# Reading a nanobody interface on a cyclic nucleotide-binding domain

How does a binder hold a surface where greasy side chains, exposed strand backbone and charged residues lie side by side? Burying the nonpolar parts pays, but each polar group stripped of water needs a new partner. That is the problem posed by this site on a cyclic nucleotide-binding domain-containing protein from Chloroflexota. All structures and outcomes here are computed rather than measured, so each verdict on binding is a prediction from a modeled interface.

Target sequence: MFLDNMSVDEPNHWLVTWAYGGETFEMLRSYAEEVRYPARATIFSEGDPSDAMYLIVEGMALVTHIDENGEERTLSIVTEGQSFGEVGLLLGQPRHATIAAGLDMRLLKITPAVLQQLEKDKPGLMLTVYKTLAQTLADQWMRGAPWATKSRKVG

Starting nanobody: EVQLLESGGGLVQPGGSLRLSCAASGRTSSISFMGWFRQAPGKGREFVATIYWRSDFTYYGDSVKGRFTISRDNSKNTAYLQMNSLRAEDTAVYYCAALVYTNVLLSDEGNYDYWGQGTQVTVSS

Here is the predicted structure of the unmutated complex.
């Protein structure tokens, strides 16, 4: 089983979705392109056009930033069962961070065309995808993700 | 729920070394990172170092880079902080912390879900 050893106490939201149904994952996989990156490869850079979001099937990605001195600094990681690249895609904005492969990776690449086709063919699945995205983004907002704006105020 | 217990603190002279241990128990399979923060008197908690529980990826605060090394022994559910070339400025209570969610800033204490009670490190001549 793809996700045999996962904890569900405070899981990432894509892992919960995949744990309940290999069929849900397999259906999404049949619409999306699987892509591979070797360790250390750049998947996309801050400022690039947002043309897709990605789900991590295997591996680990590094969220990085180039500082004022040109030094690459790692801000966080994204691991198996998590997604990245959705913020810029959903907002129609350039990439907010640089993402590089920390290990050899297998990803599902989900483009706007894939999302559009899912909306047409599999609206129930697409509802699950959007709910998962909403929960993921809400968690990131509450925890201060690396790309979150400093202008967010709590009181 | 995860429980963290630090040990290994103490008094050491400048230039000396100490090794801190943090033993995790409970639902440790949920842990993504184990890290260390420190708090000097009258100051906020400062990020020291963190290690990804499933690989050798490590991340260090600028003030300790090159002097401190974080490591792990998953068979004992324990993280270690080797502190070398200690300075008076390293005097603090050192807290072990565990992080469950990974797509967050690794250096922000607010993102760590579980905390130990702390162990005192004192560097004085």
């Amino acid at each position: 089983m793809f996700l045999d050893n996962m904890s569900v106490d405070e899981p990432n939201h894509w892992l919960v979705t995949w744990a309940y149904g290999g069929e849900t994952f397999e259906m999404l996989r049949s619409y999306a392109e699987e892509v591979r990156y070797p360790a250390r490869a750049t998947i996309f850079s801050e400022g690039d056009p947002s043309d897709a979001m990605y789900l991590i099937v295997e591996g680990m990605a590094l969220v990085t930033h180039i500082d004022e001195n040109g030094e690459e600094r790692t801000l966080s990681i994204v691991t198996e069962g998590q997604s990245f690249g959705e913020v810029g895609l959903l907002l129609g904005q350039p990439r907010h961070a640089t993402i590089a492969a920390g290990l050899d990776m297998r990803l599902l690449k989900i483009t706007p065309a894939v999302l559009q086709q899912l909306e047409k063919d599999k609206p129930g699945l697409m509802l699950t995808v959007y709910k998962t995205l909403a929960q993921t983004l809400a968690d990131q907002w509450m925890r201060g993700a690396p790309w979150a704006t400093k202008s967010r105020k709590v009181g | 729920e995860v429980q963290l217990l630090e040990s290994g603190g103490g008094l050491v002279q400048p230039g000396g070394s100490l090794r801190l241990s943090c033993a995790a128990s409970g639902r440790t399979s949920s842990i993504s990172f184990m890290g260390w923060f420190r708090q000097a008197p009258g100051k906020g908690r400062e990020f020291v170092a963190t290690i990804y529980w499933r690989s050798d990826f490590t991340y260090y605060g600028d003030s300790v880079k090159g002097r401190f090394t974080i490591s792990r022994d998953n068979s004992k559910n324990t993280a270690y902080l080797q502190m070398n070339s200690l300075r008076a400025e390293d005097t603090a209570v050192y807290y072990c912390a565990a992080l469950v969610y990974t797509n967050v800033l690794l250096s922000d204490e607010g993102n760590y879900d579980y905390w130990g009670q702390g162990t005192q490190v004192t560097v004085s001549s």

Numbering runs sequentially along each chain, without an antibody scheme. Replacements are always in the binder, and each design is made from, and compared with, the running best.

## 1. Arg54Lys + Tyr101Arg

Arg54 in CDR2 has no steady contact, while Tyr101 in CDR3 rests against target Arg143. The pair is predicted to improve binding and becomes the running best.

Lys54 also makes no lasting contact. Arg101 still lies against Arg143, despite their like charges, and adds a salt bridge to target Asp139. That bridge may help, but the pose also shifts, and binder Phe57 leaves target Thr74.

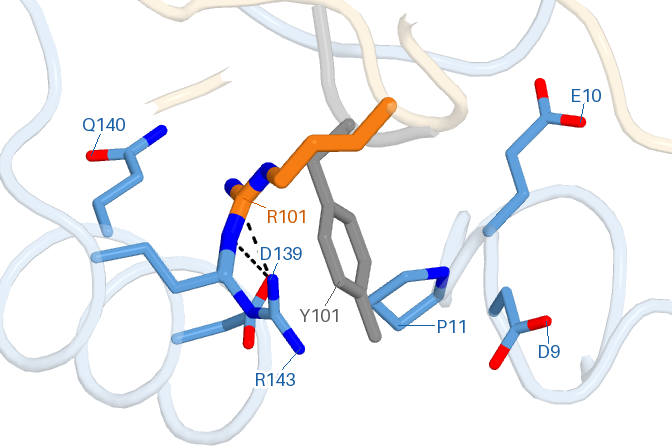
Tyr101Arg near target Asp139 and Arg143, with the old side chain gray, the new one orange and target residues blue. Throughout, dashed lines are the polar contacts of just the one model drawn; some don't hold up in repeat predictions, and the text doesn't count them.

## 2. Tyr59His + Ser107Glu

Tyr59 in CDR2 packs against target Thr74 and hydrogen-bonds to its backbone; Ser107 in CDR3 has no regular partner. Computed binding goes up, and both replacements are carried forward.

His59 keeps both interactions in a shifted pose, and Glu107 finds no steady partner. The contacts do not explain the gain, though Glu107 might suit the nearby target arginines.

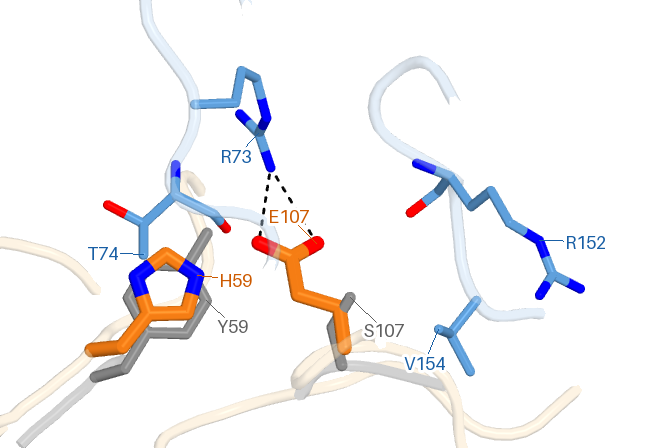
Tyr59His + Ser107Glu with target Arg73, Thr74, Arg152 and Val154.

## 3. Ser29Met + Glu107Arg

Neither Ser29 in CDR1 nor Glu107 touches the target consistently. Replacing them brings a large predicted loss, and the running best stands.

No reliable pose emerges. Positive charge near target Arg73 and Arg152 could be unfavorable, but Met29 cannot be excluded as the cause.

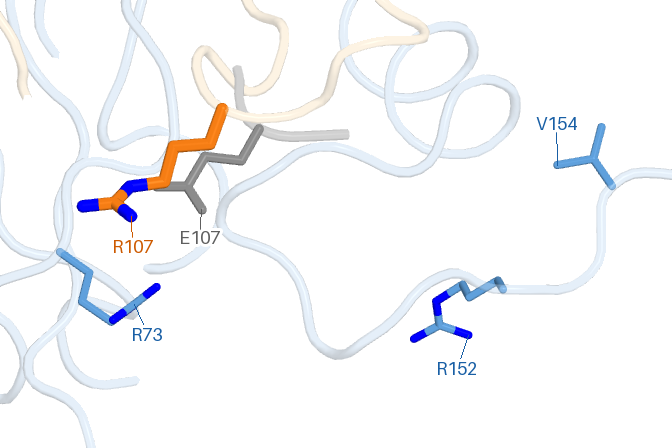
Glu107Arg with target Arg73, Arg152 and Val154.

## 4. Tyr52Trp + His59Arg

Tyr52 in CDR2 covers target Met60, Ile77 and Thr79, while His59 holds target Thr74. This design is predicted to impair binding severely and is dropped.

The model cannot place it confidently. Tryptophan may be too bulky at 52, or Arg59 may be repelled by target Arg73.

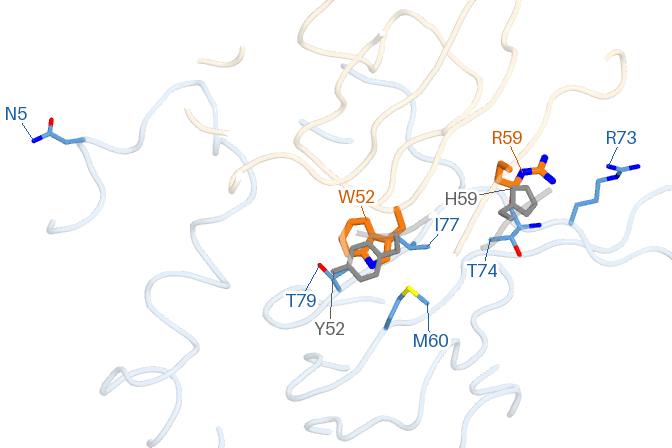
Tyr52Trp + His59Arg with target Met60, Arg73, Thr74, Ile77 and Thr79.

## 5. Phe33Asn + His59Tyr

Phe33 in CDR1 leans on target Ile77, and His59 packs and hydrogen-bonds at target Thr74. The pair is predicted to be helpful, giving a new running best.

Asn33 only grazes Ile77, so an aromatic ring seems dispensable there. The restored Tyr59 keeps the Thr74 interactions and also packs against target Arg73. Its longer reach plausibly helps, although the two effects are not separated.

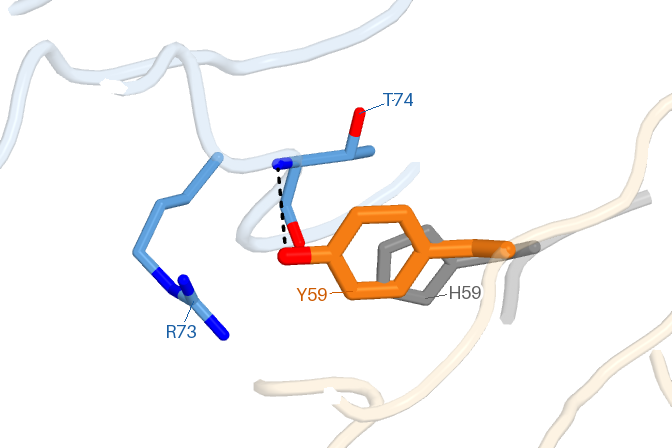
His59Tyr with target Arg73 and Thr74.

## 6. Leu99Gln + Leu105Gly

In CDR3, Leu99 has no steady target contact, whereas Leu105 sits against target Leu75 and Pro146. Computed binding goes down sharply, so both leucines stay.

Gln99 gains no partner, and Gly105 merely brushes target Leu75 and Ser76. The pose shifts, bringing binder Leu106 onto target Ile77. Lost nonpolar packing and a floppier loop are likely costs, though Gln99 could also disturb the loop.

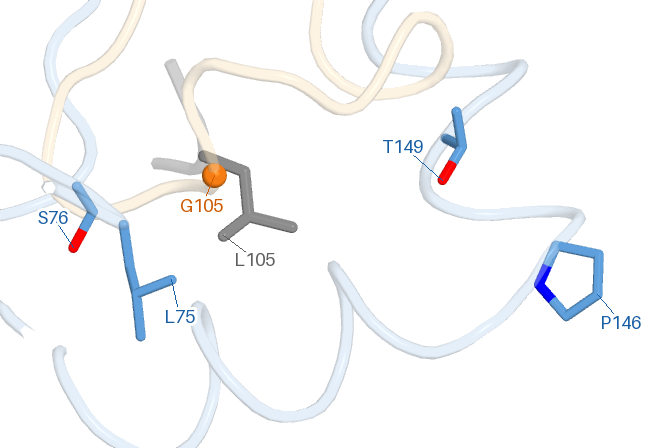
Leu105Gly with target Leu75, Ser76, Pro146 and Thr149.

## 7. Phe57Thr + Tyr59Arg

Phe57 in CDR2 now spans target Met60, Leu62, Thr74 and Ile77, with Tyr59 alongside on target Arg73 and Thr74. The result is a large predicted loss, and neither replacement is kept.

There is no trustworthy pose to inspect. Threonine probably covers too little of the hydrophobic patch, and arginine again puts positive charge near Arg73.

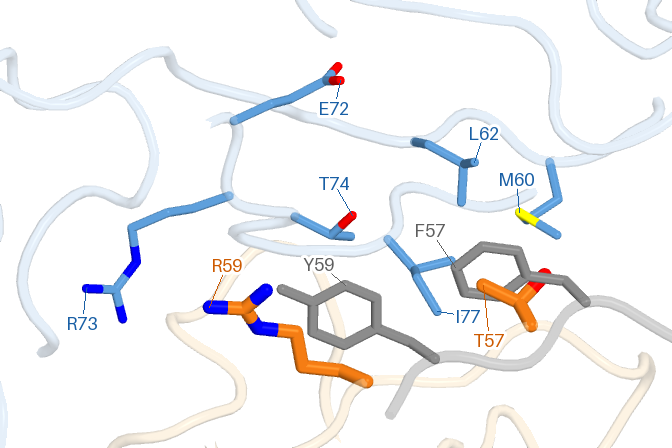
Phe57Thr + Tyr59Arg with target Met60, Leu62, Arg73, Thr74 and Ile77.

## 8. Tyr59Gly + Leu105Phe

Tyr59 contacts target Arg73 and Thr74, and Leu105 contacts target Leu75 and Pro146. The pair is predicted to be harmful and is set aside.

Phe105 keeps both partners and reaches target Ser151, but Gly59 holds nothing. As the pose shifts, binder Thr102 loses target Thr79. Removing the tyrosine is the likelier cost; Phe105 alone is untested.

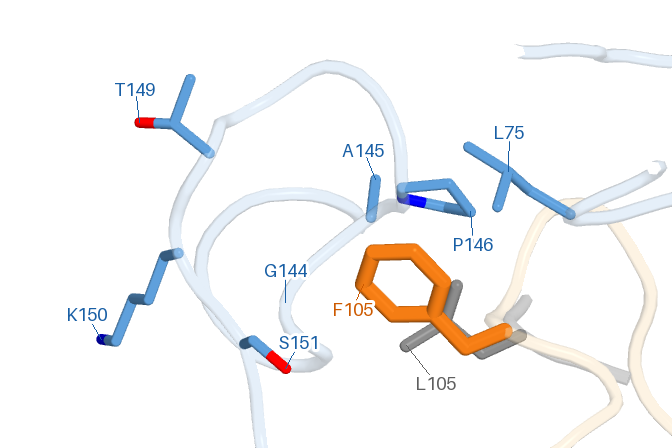
Leu105Phe with target Leu75, Pro146, Thr149 and Ser151.

## 9. Phe57Leu + Tyr59Lys

Phe57 lies across the target patch around Leu62, and Tyr59 bonds to the backbone of target Thr74. Computed binding goes down steeply, leaving the running best unchanged.

The pose is too uncertain to read. Leucine is hydrophobic but lacks a broad flat face, and lysine brings positive charge toward target Arg73. Either could matter.

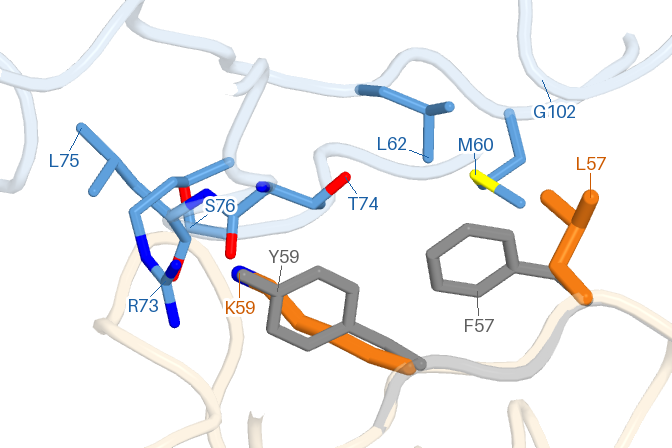
Phe57Leu + Tyr59Lys, laid onto the earlier design's pose, with target Met60, Leu62, Arg73 and Thr74.

## 10. Tyr52Arg + Asn103Arg

Tyr52 rests on target Met60, Ile77 and Thr79. Asn103 in CDR3 pairs backbone to backbone with Ile77 and touches target Val78. The design is predicted to be very harmful and is discarded.

Arg103 keeps those contacts and adds packing on target Gln82, a hydrogen bond to the Ser83 backbone and a salt bridge to Glu86. However, Arg52 loses Thr79, the pose shifts, and binder Leu106 stops packing on target Leu75. The new polar contacts apparently cannot repay the lost fit and the cost of burying charge.

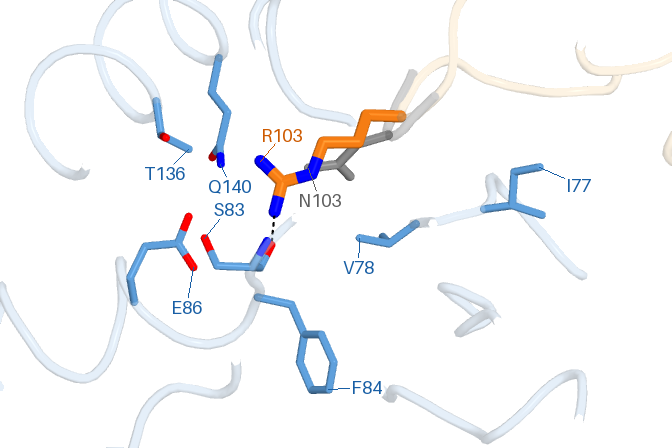
Asn103Arg with target Ile77, Val78, Ser83 and Glu86.

## 11. Phe57Tyr

Phe57 packs against target Met60, Leu62, Thr74 and Ile77. Adding a hydroxyl is predicted to be harmless but no real help, so phenylalanine stays.

Tyr57 keeps Met60 and Leu62 and hydrogen-bonds to Thr74, but no longer packs on Thr74 or Ile77. The bond and the lost packing seem to cancel.

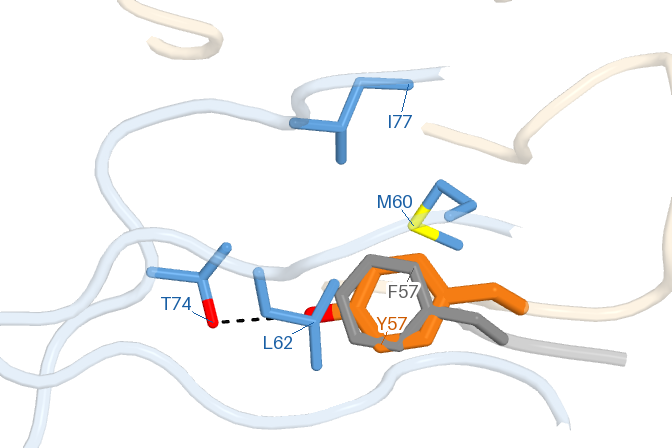
Phe57Tyr with target Met60, Leu62, Thr74 and Ile77.

## 12. Phe57Trp

Phe57 again starts out on target Met60, Leu62, Thr74 and Ile77. Tryptophan is predicted to improve binding and joins the running best.

Trp57 touches the same residues, and its larger ring system probably covers them more fully. With only one replacement, the gain can be assigned to this position.

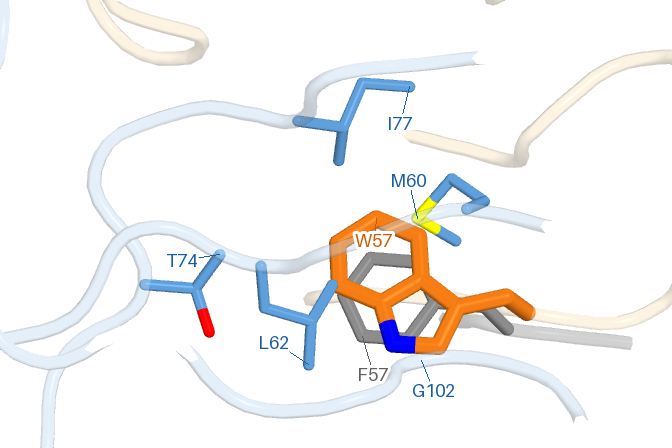
Phe57Trp with target Met60, Leu62, Thr74 and Ile77.

## 13. Tyr59Glu + Asn103Val

Tyr59 engages target Arg73 and Thr74, while Asn103 lies along target Ile77 and Val78. A large predicted loss follows, and the pair is dropped.

Val103 retains its contacts and adds target Gln140 and Trp147, and binder Val104 gains a backbone hydrogen bond to target Ser76. Glu59, though, scarcely reaches Thr74 and forms no salt bridge with Arg73. Opposite charge seems a poor substitute for the ring, although Val103 may share the blame.

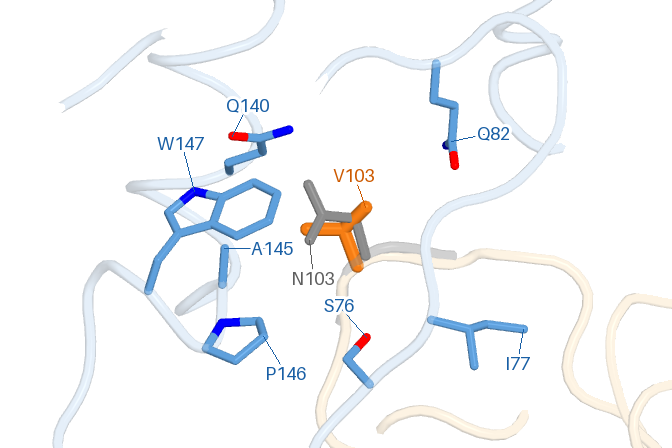
Asn103Val with target Ser76, Ile77, Gln140 and Trp147.

## 14. Ser55Leu + Arg101Asp

Ser55 in CDR2 touches target Leu103. Arg101 lies against target Arg143, by now without its Asp139 bridge. The pair is predicted to impair binding and is not kept.

Leu55 still touches Leu103, and Asp101 forms a salt bridge with Arg143 in a shifted pose. These contacts do not explain the loss, and they show that an attractive charge pair is no guarantee.

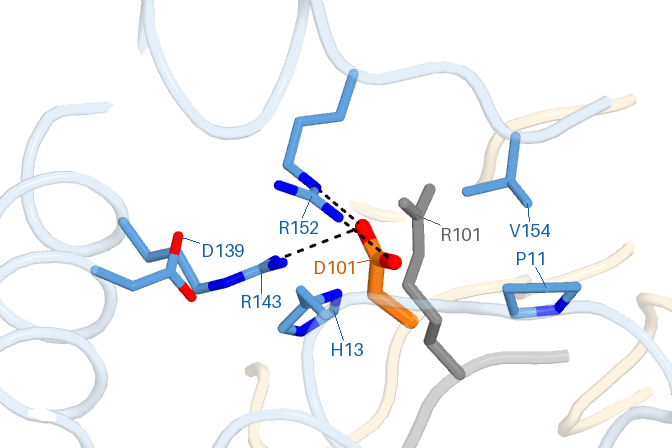
Arg101Asp with target Asp139 and Arg143.

## 15. Tyr52Phe + Asn111Thr

Tyr52 now packs on target Met60, Ile77, Thr79 and Leu103; Asn111 in CDR3 has no steady contact. Computed binding goes down heavily, and the running best holds.

The model finds no convincing pose. The tyrosine hydroxyl may matter, or Asn111 may support the shape of CDR3.

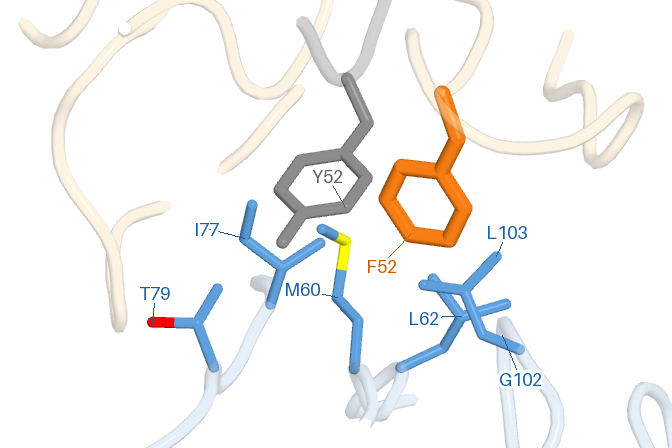
Tyr52Phe with target Met60, Ile77, Thr79 and Leu103.

## 16. Ser32Ala + Asn103Gly

Ser32 in CDR1 just grazes target Ile77, while Asn103 bonds to its backbone and touches target Val78. Computed binding is essentially unchanged, and the pair is not adopted.

Ala32 makes no steady contact. Gly103 loses Val78 but keeps the backbone hydrogen bond, suggesting that position 103 contributes mainly through its main chain.

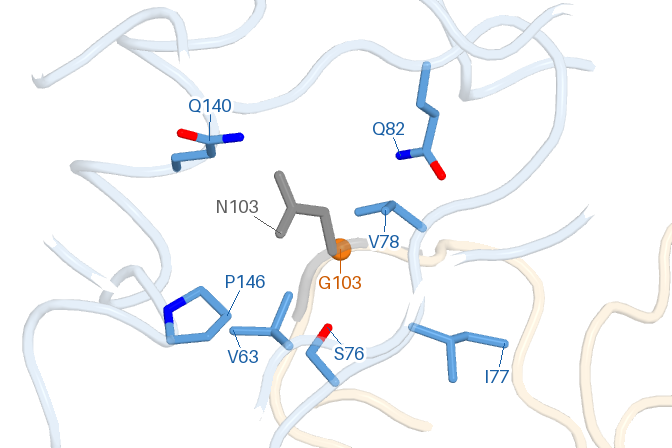
Asn103Gly with target Ser76, Ile77 and Val78.

## 17. Arg27Pro + Leu106Lys

Arg27 in CDR1 only brushes target Glu10. Leu106 in CDR3 pairs its backbone with target Leu75 and packs on Leu75 and Ser76. The pair is predicted to impair binding greatly and is discarded.

No dependable pose results. Lysine may bring charge into a spot suited to leucine, or proline may distort CDR1.

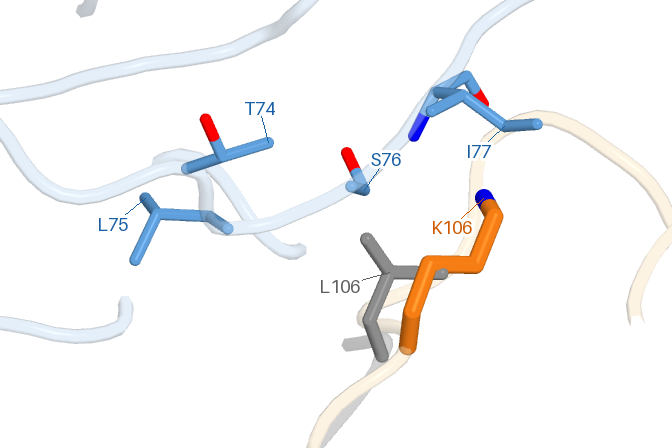
Arg27Pro's partner replacement Leu106Lys, laid onto the earlier design's pose, with target Thr74, Leu75, Ser76 and Ile77.

## 18. Tyr52Val

Tyr52 spans target Met60, Ile77, Thr79 and Leu103. Valine gives a large predicted loss, so tyrosine stays.

Val52 keeps Met60 and Ile77 but loses the other two. This lone replacement suggests that the position needs tyrosine's reach and shape, beyond simple hydrophobicity.

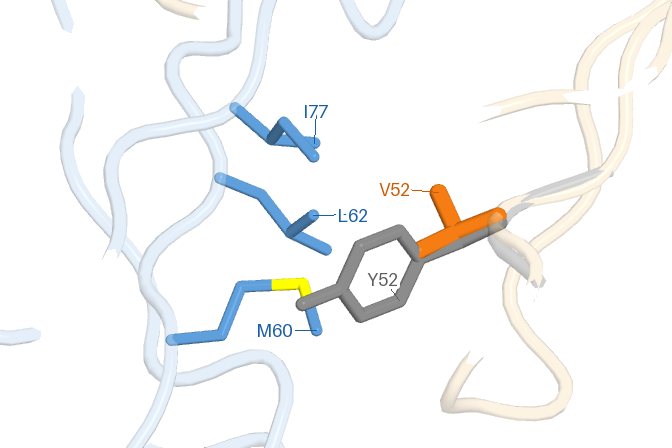
Tyr52Val, with the old binder laid onto the new pose, beside target Met60, Leu62 and Ile77.

## The overall best design

Design 12 is the overall best, carrying Phe33Asn + Arg54Lys + Phe57Trp + Tyr101Arg + Ser107Glu. It is predicted to bind far better than the start, with moderate confidence in the modeled interface.

Final sequence: EVQLLESGGGLVQPGGSLRLSCAASGRTSSISNMGWFRQAPGKGREFVATIYWKSDWTYYGDSVKGRFTISRDNSKNTAYLQMNSLRAEDTAVYYCAALVRTNVLLEDEGNYDYWGQGTQVTVSS

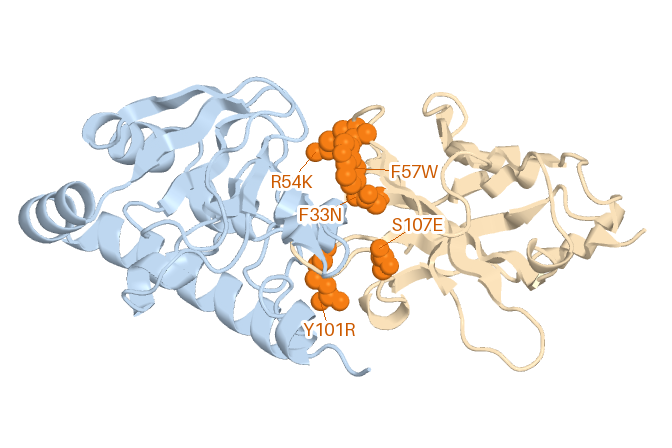
The whole final complex, with the target pale blue, the binder pale orange and side chains that differ from the start as orange spheres.

## What this target wants

The predictions favor aromatic coverage from CDR2. Binder Tyr52 and Trp57 cover the patch around target Met60 and Ile77, and these are the positions supported by single replacements. Position 59 favors a ring that can hydrogen-bond to the backbone of target Thr74, with tyrosine also reaching target Arg73. Binder Asp62 forms a salt bridge with that arginine.

In CDR3, the models favor backbone pairing from positions 103 and 106 to target Ile77 and Leu75, with nonpolar side chains at 105 and 106. Position 103 appears to need little side chain. Binder Thr102 hydrogen-bonds to target Gln82, and Arg101 rests against target Arg143.

The predictions argue against shrinking 52 or 57, stripping the side chain from 105, and placing charge at 52, 59 or 106 or positive charge at 107, though most of these warnings come from paired replacements. Above all, they disfavor giving up well-fitted packing for extra polar contacts.